Student: The target is citrate lyase holo-[acyl-carrier protein] synthase from Anaerosolibacter sp.

Target sequence: MNDSDDVLQMILSARELRANRQKDLLERLGHSLVCFTLNIPGPDKNAVLYEHIHQEGLSHFLQLLQEKKVSVIHWEVEQSILGMEGYISVDLESALLKRMTIEIEDKHPLGRIFDFDVFGPDSSVWNRTSLGKERRKCLLCEDTAILCARSRRHSLEDLINKIHNMGKAYFNR

Starting minibinder: QFRLAFNLRNQALVLIMVRLYRRLHRKYWRKLRRRRRRGGGGGESEEELERELSREFWREYAREMRRAQREQEEEEEEEEQ

A model of the two together, with the target as the first chain:
């Protein structure tokens, strides 16, 4: 067994723990669930800048829920080899909740880095296309993120530099 | 590595959480800006400093939220009596 196999096993174990936590929260609490992560390419998910970007997105989301008088049932943040993870159980109908998170992703200056996954209490997955919205755009261009990733149009370095420049611009304003 | 979790069915806790999070997040950023003077972090120490400040943020947030949660639970117990 070599070091790259060990890292792969740590990643797979962390993904399994994340999936189990998601399932547990949905089953125990019986409310819509938001799982909040960041779209960070490459192996380093835990640079301090990314922690700040995650804190900003989570704070923005929680403030919006409070302003709209939406009840929050459970709040949880965890840091692992996969990066920062937020789990927010919310007393709101899942389609409305997904529309709210799409608006954050589309309009916040850091929004293309944000990744709000929304699950109904029945574990149904809500995505942009189920609500008639466009897929998430690439960080660097106007094509979808999935198209750019599959075609490998942008180098890892260019994507990481874009994220760092976005964060610097936002937090230095 | 850390994990923080709160059951927030008491909506007074949600208001407390949002206000505390914003206050501590802004406090953290002021400290970081003050210490990130050009050349101030100097090579090896800048990421360590940022991590120290981030850990301080989460420890303070966790401490304050646990205290707020206990106070709300004590108030609920008194009202039920």
């Amino acid at each position: 067994m070599n070091d790259s196999d060990d890292v792969l096993q740590m990643i797979l174990s962390a993904r399994e723990l994340r999936a189990n936590r998601q399932k547990d929260l949905l089953e125990r609490l019986g409310h819509s669930l938001v799982c909040f992560t960041l779209n960070i390419p490459g192996p380093d998910k835990n640079a301090v800048l990314y922690e700040h970007i995650h804190q900003e997105g989570l704070s923005h989301f929680l403030q919006l829920l409070q302003e709209k008088k939406v009840s929050v049932i459970h709040w949880e943040v965890e840091q692992s080899i996969l990066g920062m993870e937020g789990y927010i159980s919310v007393d709101l109908e899942s389609a409305l909740l997904k529309r709210m998170t799409i608006e954050i992703e589309d309009k916040h200056p850091l929004g293309r880095i944000f990744d709000f996954d929304v699950f109904g209490p029945d574990s149904s997955v809500w995505n942009r296309t189920s609500l008639g919205k466009e897929r998430r755009k690439c960080l660097l261009c106007e094509d979808t993120a999935i198209l750019c990733a599959r075609s490998r149009r942008h180098s890892l370095e260019d994507l990481i530099n874009k994220i760092h420049n976005m964060g610097k611009a936002y937090f230095n304003r | 590595q850390f994990r923080l979790a709160f059951n927030l069915r008491n909506q007074a806790l949600v208001l407390i959480m949002v206000r505390l999070y914003r206050r501590l997040h802004r406090k953290y950023w002021r400290k970081l800006r003050r210490r990130r003077r050009r050349g101030g972090g100097g090579g090896e120490s800048e990421e360590e400093l940022e991590r120290e400040l981030s850990r301080e943020f989460w420890r303070e947030y966790a401490r304050e939220m646990r205290r707020a949660q206990r106070e709300q639970e004590e108030e609920e117990e008194e009202e039920e009596q």

Tutor: All structures and binding effects here are computed predictions, not measurements.

Student: What do the binder mutations Gln1Met, Asn7Ser and His25Phe do together?

Tutor: Computed binding is essentially unchanged, so the starting design stays. At the binder's tip, Met1 touches target Gln79 where glutamine touched Ser80. In its strand, Ser7 turns a glancing contact with target His74 into a hydrogen bond. In its first helix, residue 25 trades target Gln55 for His52 and Phe171. New contacts need not add up to an advantage.

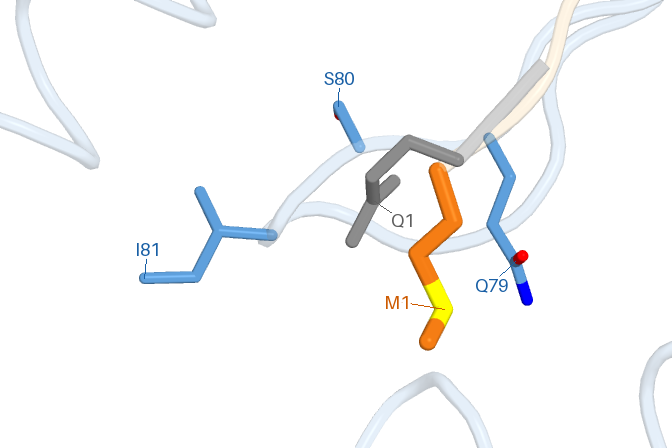
Gln1Met near target Gln79 and Ser80, with the old side chain gray, the new one orange and target residues blue. The close-ups each come from a single predicted structure, whose polar contacts are dashed; the text follows the consensus of the predictions, so the two can differ.

Student: What about Leu4Met, Tyr21Lys and Tyr28His?

Tutor: This variant ranks far worse and is dropped. Originally, binder Leu4 rests against target Trp75, while the tyrosines supply packing and hydrogen bonds along the target helix bearing His52 and Gln55. Losing those broad rings may matter, but the variant has no reliable bound structure to show it.

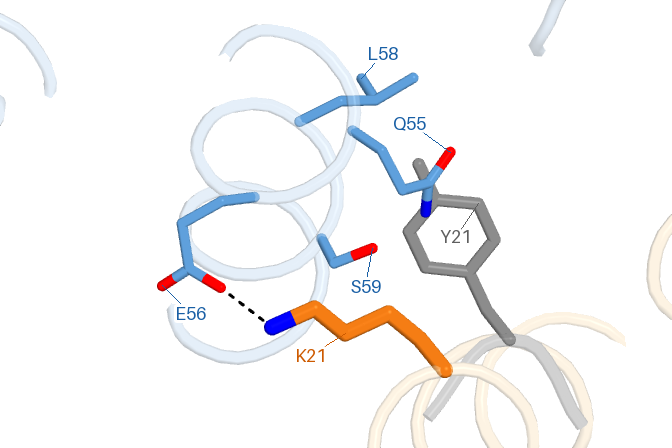
Tyr21Lys beside target Gln55, Glu56 and Ser59.

Student: And Arg3Gln, Arg22Ile and Phe57Asp?

Tutor: They are predicted to weaken binding, and the binder's placement becomes uncertain. In the starting binder, Arg3 forms a salt bridge with target Glu76, Arg22 grazes target Ser59 and Gln63, and Phe57 leans on target Gln55. Glutamine cannot keep that charge pairing, and aspartate offers little packing surface, so either could contribute.

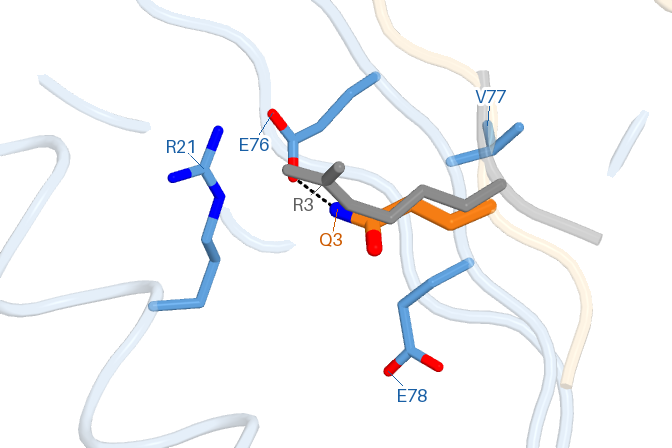
Arg3Gln among target Arg21, Glu76 and Glu78.

Student: How does Glu50Lys fare alone?

Tutor: Computed binding goes down. Glu50, in the binder's second helix, lies against target Val48. That contact doesn't explain why reversing the charge hurts, and the lysine cannot be placed with confidence.

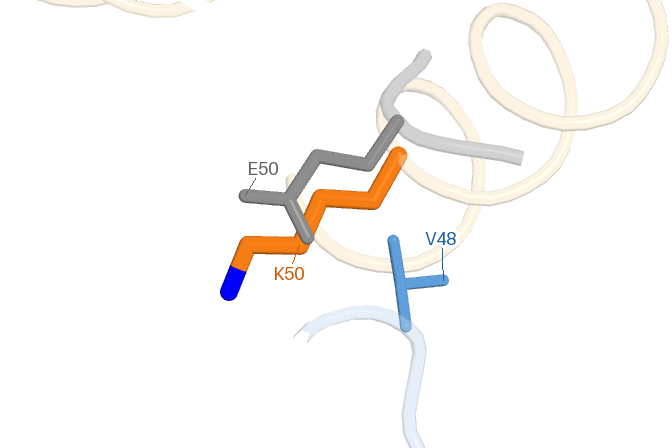
Glu50Lys next to target Val48.

Student: What happens with Gln1Val, Phe6Ala and Val14Ser?

Tutor: There is a large predicted loss, with no dependable model of the complex. Besides Gln1's contact with target Ser80, the starting binder sets Phe6 against target Trp75 and Val14 against target Val72. Small alanine and polar serine would plausibly cover this hydrophobic patch less well.

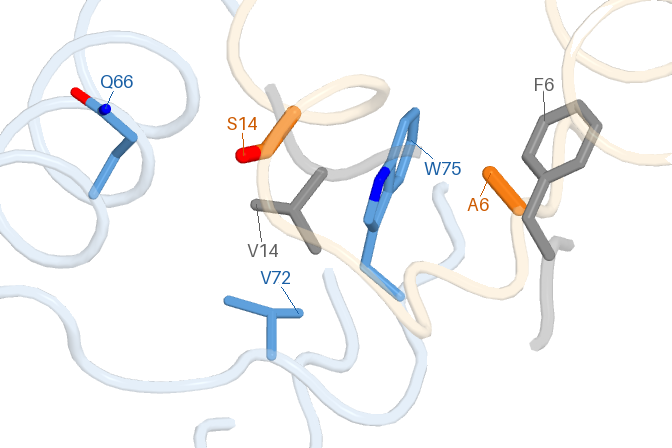
Phe6Ala and Val14Ser with target Gln66, Val72 and Trp75.

Student: What about Arg3Glu, Val14Met and Val18Asn?

Tutor: The variant ranks worse. Glutamate replaces the binder's salt-bridging arginine beside target Glu76 and Glu78, where repulsion seems likely. The valines, which met target Val72, Leu62, Gln63 and Gln66, become longer at 14 and polar at 18. With the new geometry uncertain, no single mutation can be blamed.

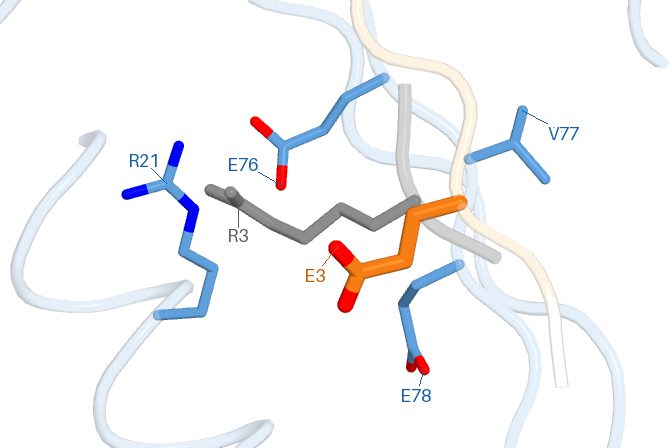
Arg3Glu near target Arg21, Glu76 and Glu78.

Student: And Gln1Phe, Leu4Asn and Trp58Thr?

Tutor: Together they are predicted to diminish binding greatly. Binder Gln1 and Leu4 originally touch target Ser80 and Trp75, respectively, and binder Trp58 spans target Gln55, Trp75, Val77 and Met84. No trustworthy arrangement emerges, but threonine is probably too small to fill that space, and asparagine is a polar substitute for leucine.

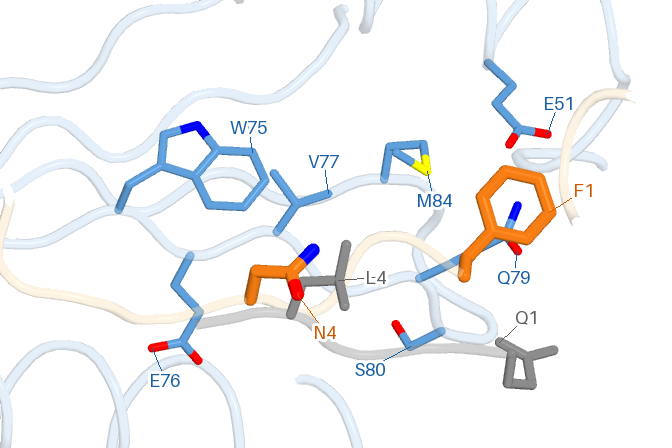
Gln1Phe and Leu4Asn near target Trp75, Val77 and Ser80, with the variant laid onto the earlier design's pose.

Student: How do Phe2Tyr, Asn7Tyr and Val18Met compare?

Tutor: Computed binding goes down sharply. In the starting binder, Phe2 nestles against target Gln79 and Met84, Asn7 skims target Ile73 and His74, and Val18 meets the target helix around Gln63. All the replacements are larger, so crowding is possible, though there is no reliable structure to check.

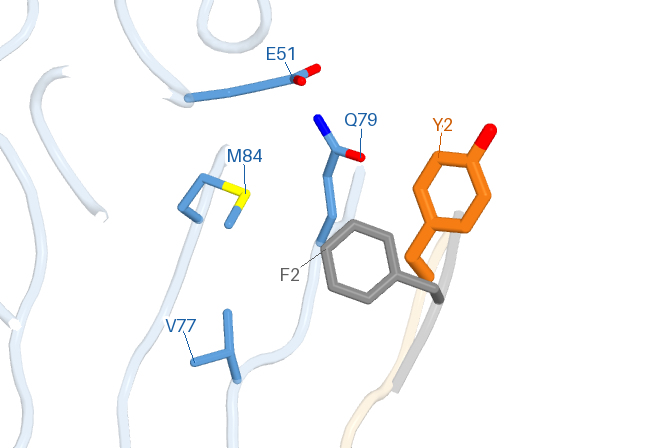
Phe2Tyr beside target Val77, Gln79 and Met84.

Student: What does Trp58Arg do by itself?

Tutor: It brings a predicted loss. Where arginine would sit is unclear, but a flexible, charged chain probably substitutes poorly for a broad ring against target Trp75, Val77 and Met84. The earlier variant containing threonine here fits that reading.

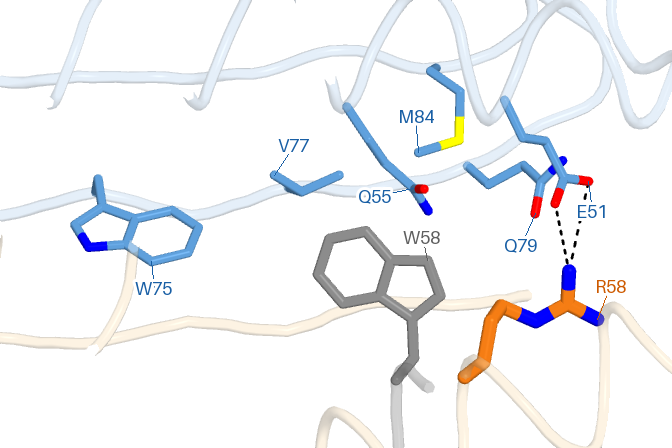
Trp58Arg among target Gln55, Trp75, Val77 and Met84.

Student: How do Phe6Met, Val14Leu and Arg51Leu fare?

Tutor: They rank far worse, so the starting design remains the best design so far. There, binder Phe6 rests on target Trp75, binder Val14 meets target Val72, and binder Arg51 touches target Val48 while hydrogen-bonding to the backbone of Asn46. Losing the ring at 6 or the hydrogen-bonding side chain at 51 could contribute, but the variant's bound geometry is too uncertain to tell.

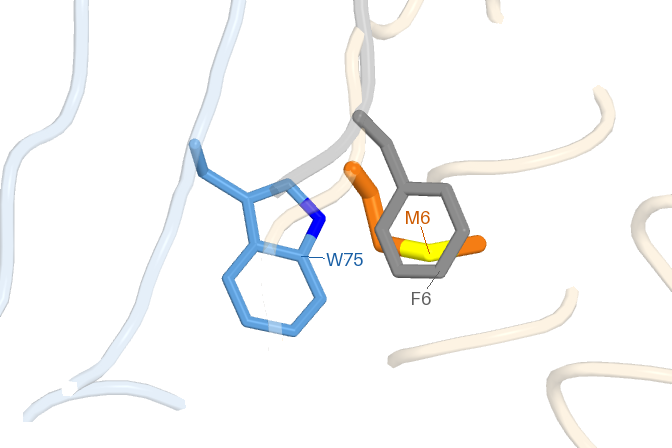
Phe6Met next to target Trp75.

Student: And Leu32Ala?

Tutor: It is predicted to strengthen binding and gives the new best design so far. Neither side chain at this first-helix position keeps a steady contact with the target. Nearby, binder Trp29 gains a hydrogen bond to the backbone of target Phe171, so trimming leucine may help indirectly, by letting its neighbour settle.

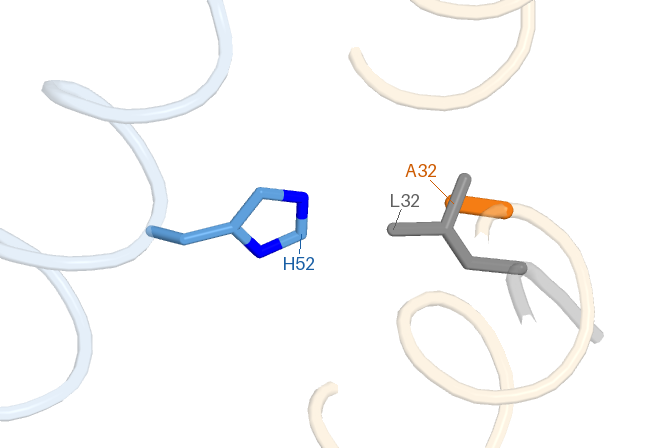
Leu32Ala shown with target His52.

Student: On that background, what do Gln11Asp, Leu15Glu and Glu56Arg do?

Tutor: They produce a large predicted loss and are discarded. Binder Gln11 touched target Ser71 and hydrogen-bonded to the backbone of Val72; the shorter aspartate only brushes target Gln66. Binder residue 15 loses its contact with Gln66, and residue 56 has no steady partner either way. The binder's strand also loses packing against target Val72 and Trp75, suggesting a wider disturbance.

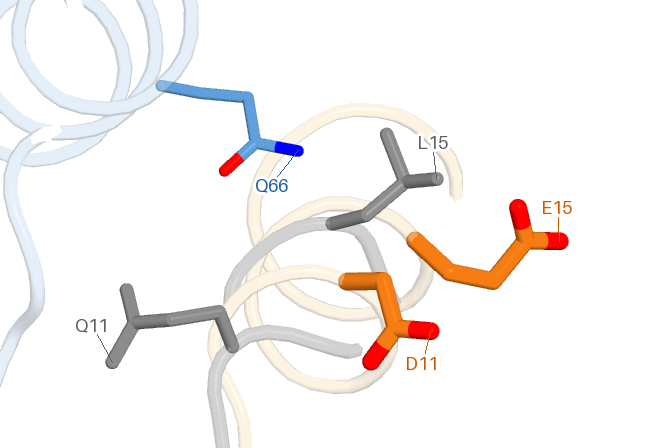
Gln11Asp and Leu15Glu near target Gln66, with the old binder laid onto the new pose.

Student: What about Val14Ile alone?

Tutor: It ranks far worse than the best design so far and is set aside. Isoleucine keeps valine's contact with target Val72 and also reaches Gln66. Elsewhere, binder Arg51 gains a salt bridge with target Glu51, while binder Leu4 loses its packing against target Trp75. These mixed changes don't explain so large a drop.

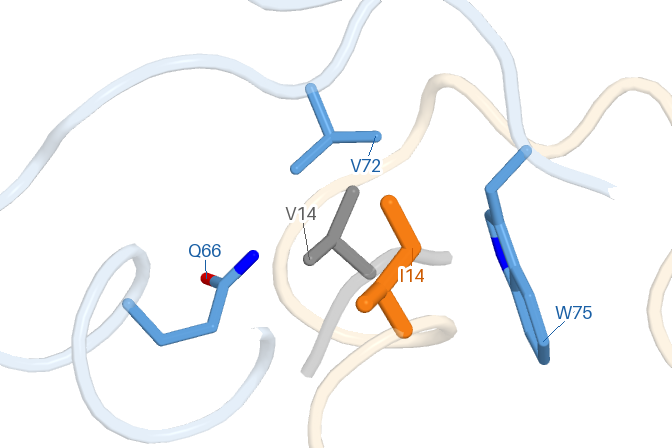
Val14Ile beside target Gln66, Val72 and Trp75.

Student: How about Gln1Met, His25Phe and Trp29Gln?

Tutor: Computed binding goes up, and all three join Leu32Ala. Binder Met1 keeps the contact with target Ser80 and adds Gln79. Binder residue 25 shifts from target Gln55 and Phe171 to His52 and Phe171, the pair that Trp29 covered, while Gln29 only skims Phe171. Phenylalanine may be taking over the aromatic packing. Binder Ser54 also gains contact with target Val48, and binder Phe6 loses a hydrogen bond to target His74. Met1 and Phe25 made no net difference earlier, but in different company, so the credit stays with the combination.

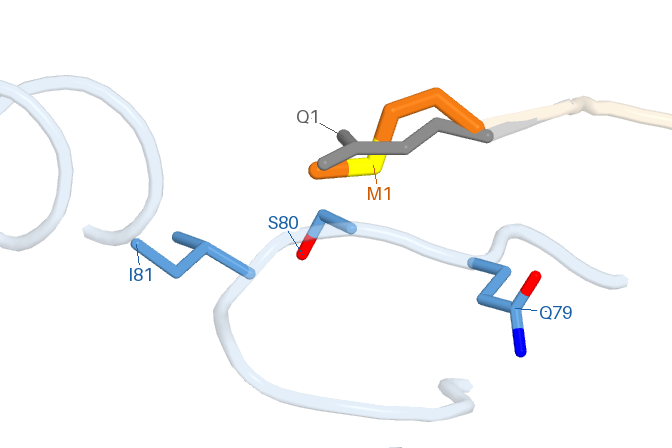
Gln1Met alongside target Gln79, Ser80 and Ile81.

Student: And Val14Ile, Leu15Glu and Phe57Tyr?

Tutor: This set is predicted to boost binding and is kept. Binder Phe57 has no steady contact by this stage, whereas tyrosine, with its added hydroxyl, hydrogen-bonds to target Gln55. Binder residue 14 keeps target Val72 and exchanges Gln66 for Leu62, while residue 15 just grazes Gln66 before and after. Binder Asn7 and Tyr21 gain hydrogen bonds to target His74 and Glu56, respectively, though binder Met17 leaves target Leu62. Tyr57 is a tempting explanation, but it is never tried alone. Since Val14Ile by itself ranked far worse, its effect appears to depend on the surrounding sequence.

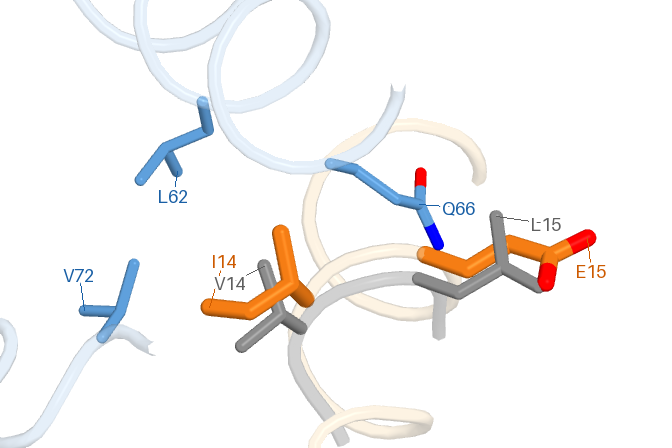
Val14Ile and Leu15Glu near target Leu62, Gln66 and Val72.

Student: Which design is best overall?

Tutor: The one carrying Gln1Met, Val14Ile, Leu15Glu, His25Phe, Trp29Gln, Leu32Ala and Phe57Tyr. It ranks far better than the start, and its interface is predicted with confidence.

Final sequence: MFRLAFNLRNQALIEIMVRLYRRLFRKYQRKARRRRRRGGGGGESEEELERELSREYWREYAREMRRAQREQEEEEEEEEQ

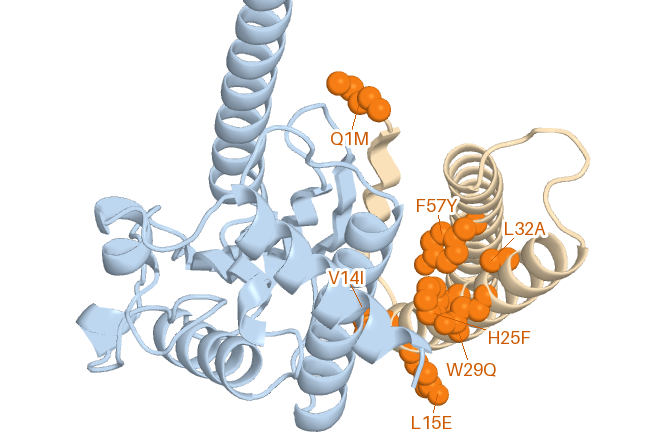
The final complex, with the target pale blue, the binder pale orange and side chains that differ from the start as orange spheres.

Student: What does this target want from a binder?

Tutor: The predictions favor a binder strand whose residues 2, 4, 6 and 8 pair through their backbones with the target strand from Ile73 to Gln79. Hydrophobic Phe2, Phe6 and Leu8, joined from the binder's helices by Ile14, Met17, Trp58 and Tyr61, cover target Val72, Trp75, Val77 and Met84. Among these, the large ring at 58 has the most direct support.

Around that core, they favor a positive Arg3 facing target Glu76 and Glu78, and Gln11 reaching the backbone of target Val72. Binder aromatics at 21, 25, 28 and 57 line the target helix around His52 and Gln55, binder Arg51 and Ser54 give target Glu51 polar partners, and alanine is preferred to leucine at binder position 32.

They disfavor lysine at binder position 50, arginine at 58, and combinations that remove the Arg3 salt bridge or make the core smaller and more polar. Extra bulk is no sure remedy, particularly at position 14, where a mutation is best judged together with those that accompany it.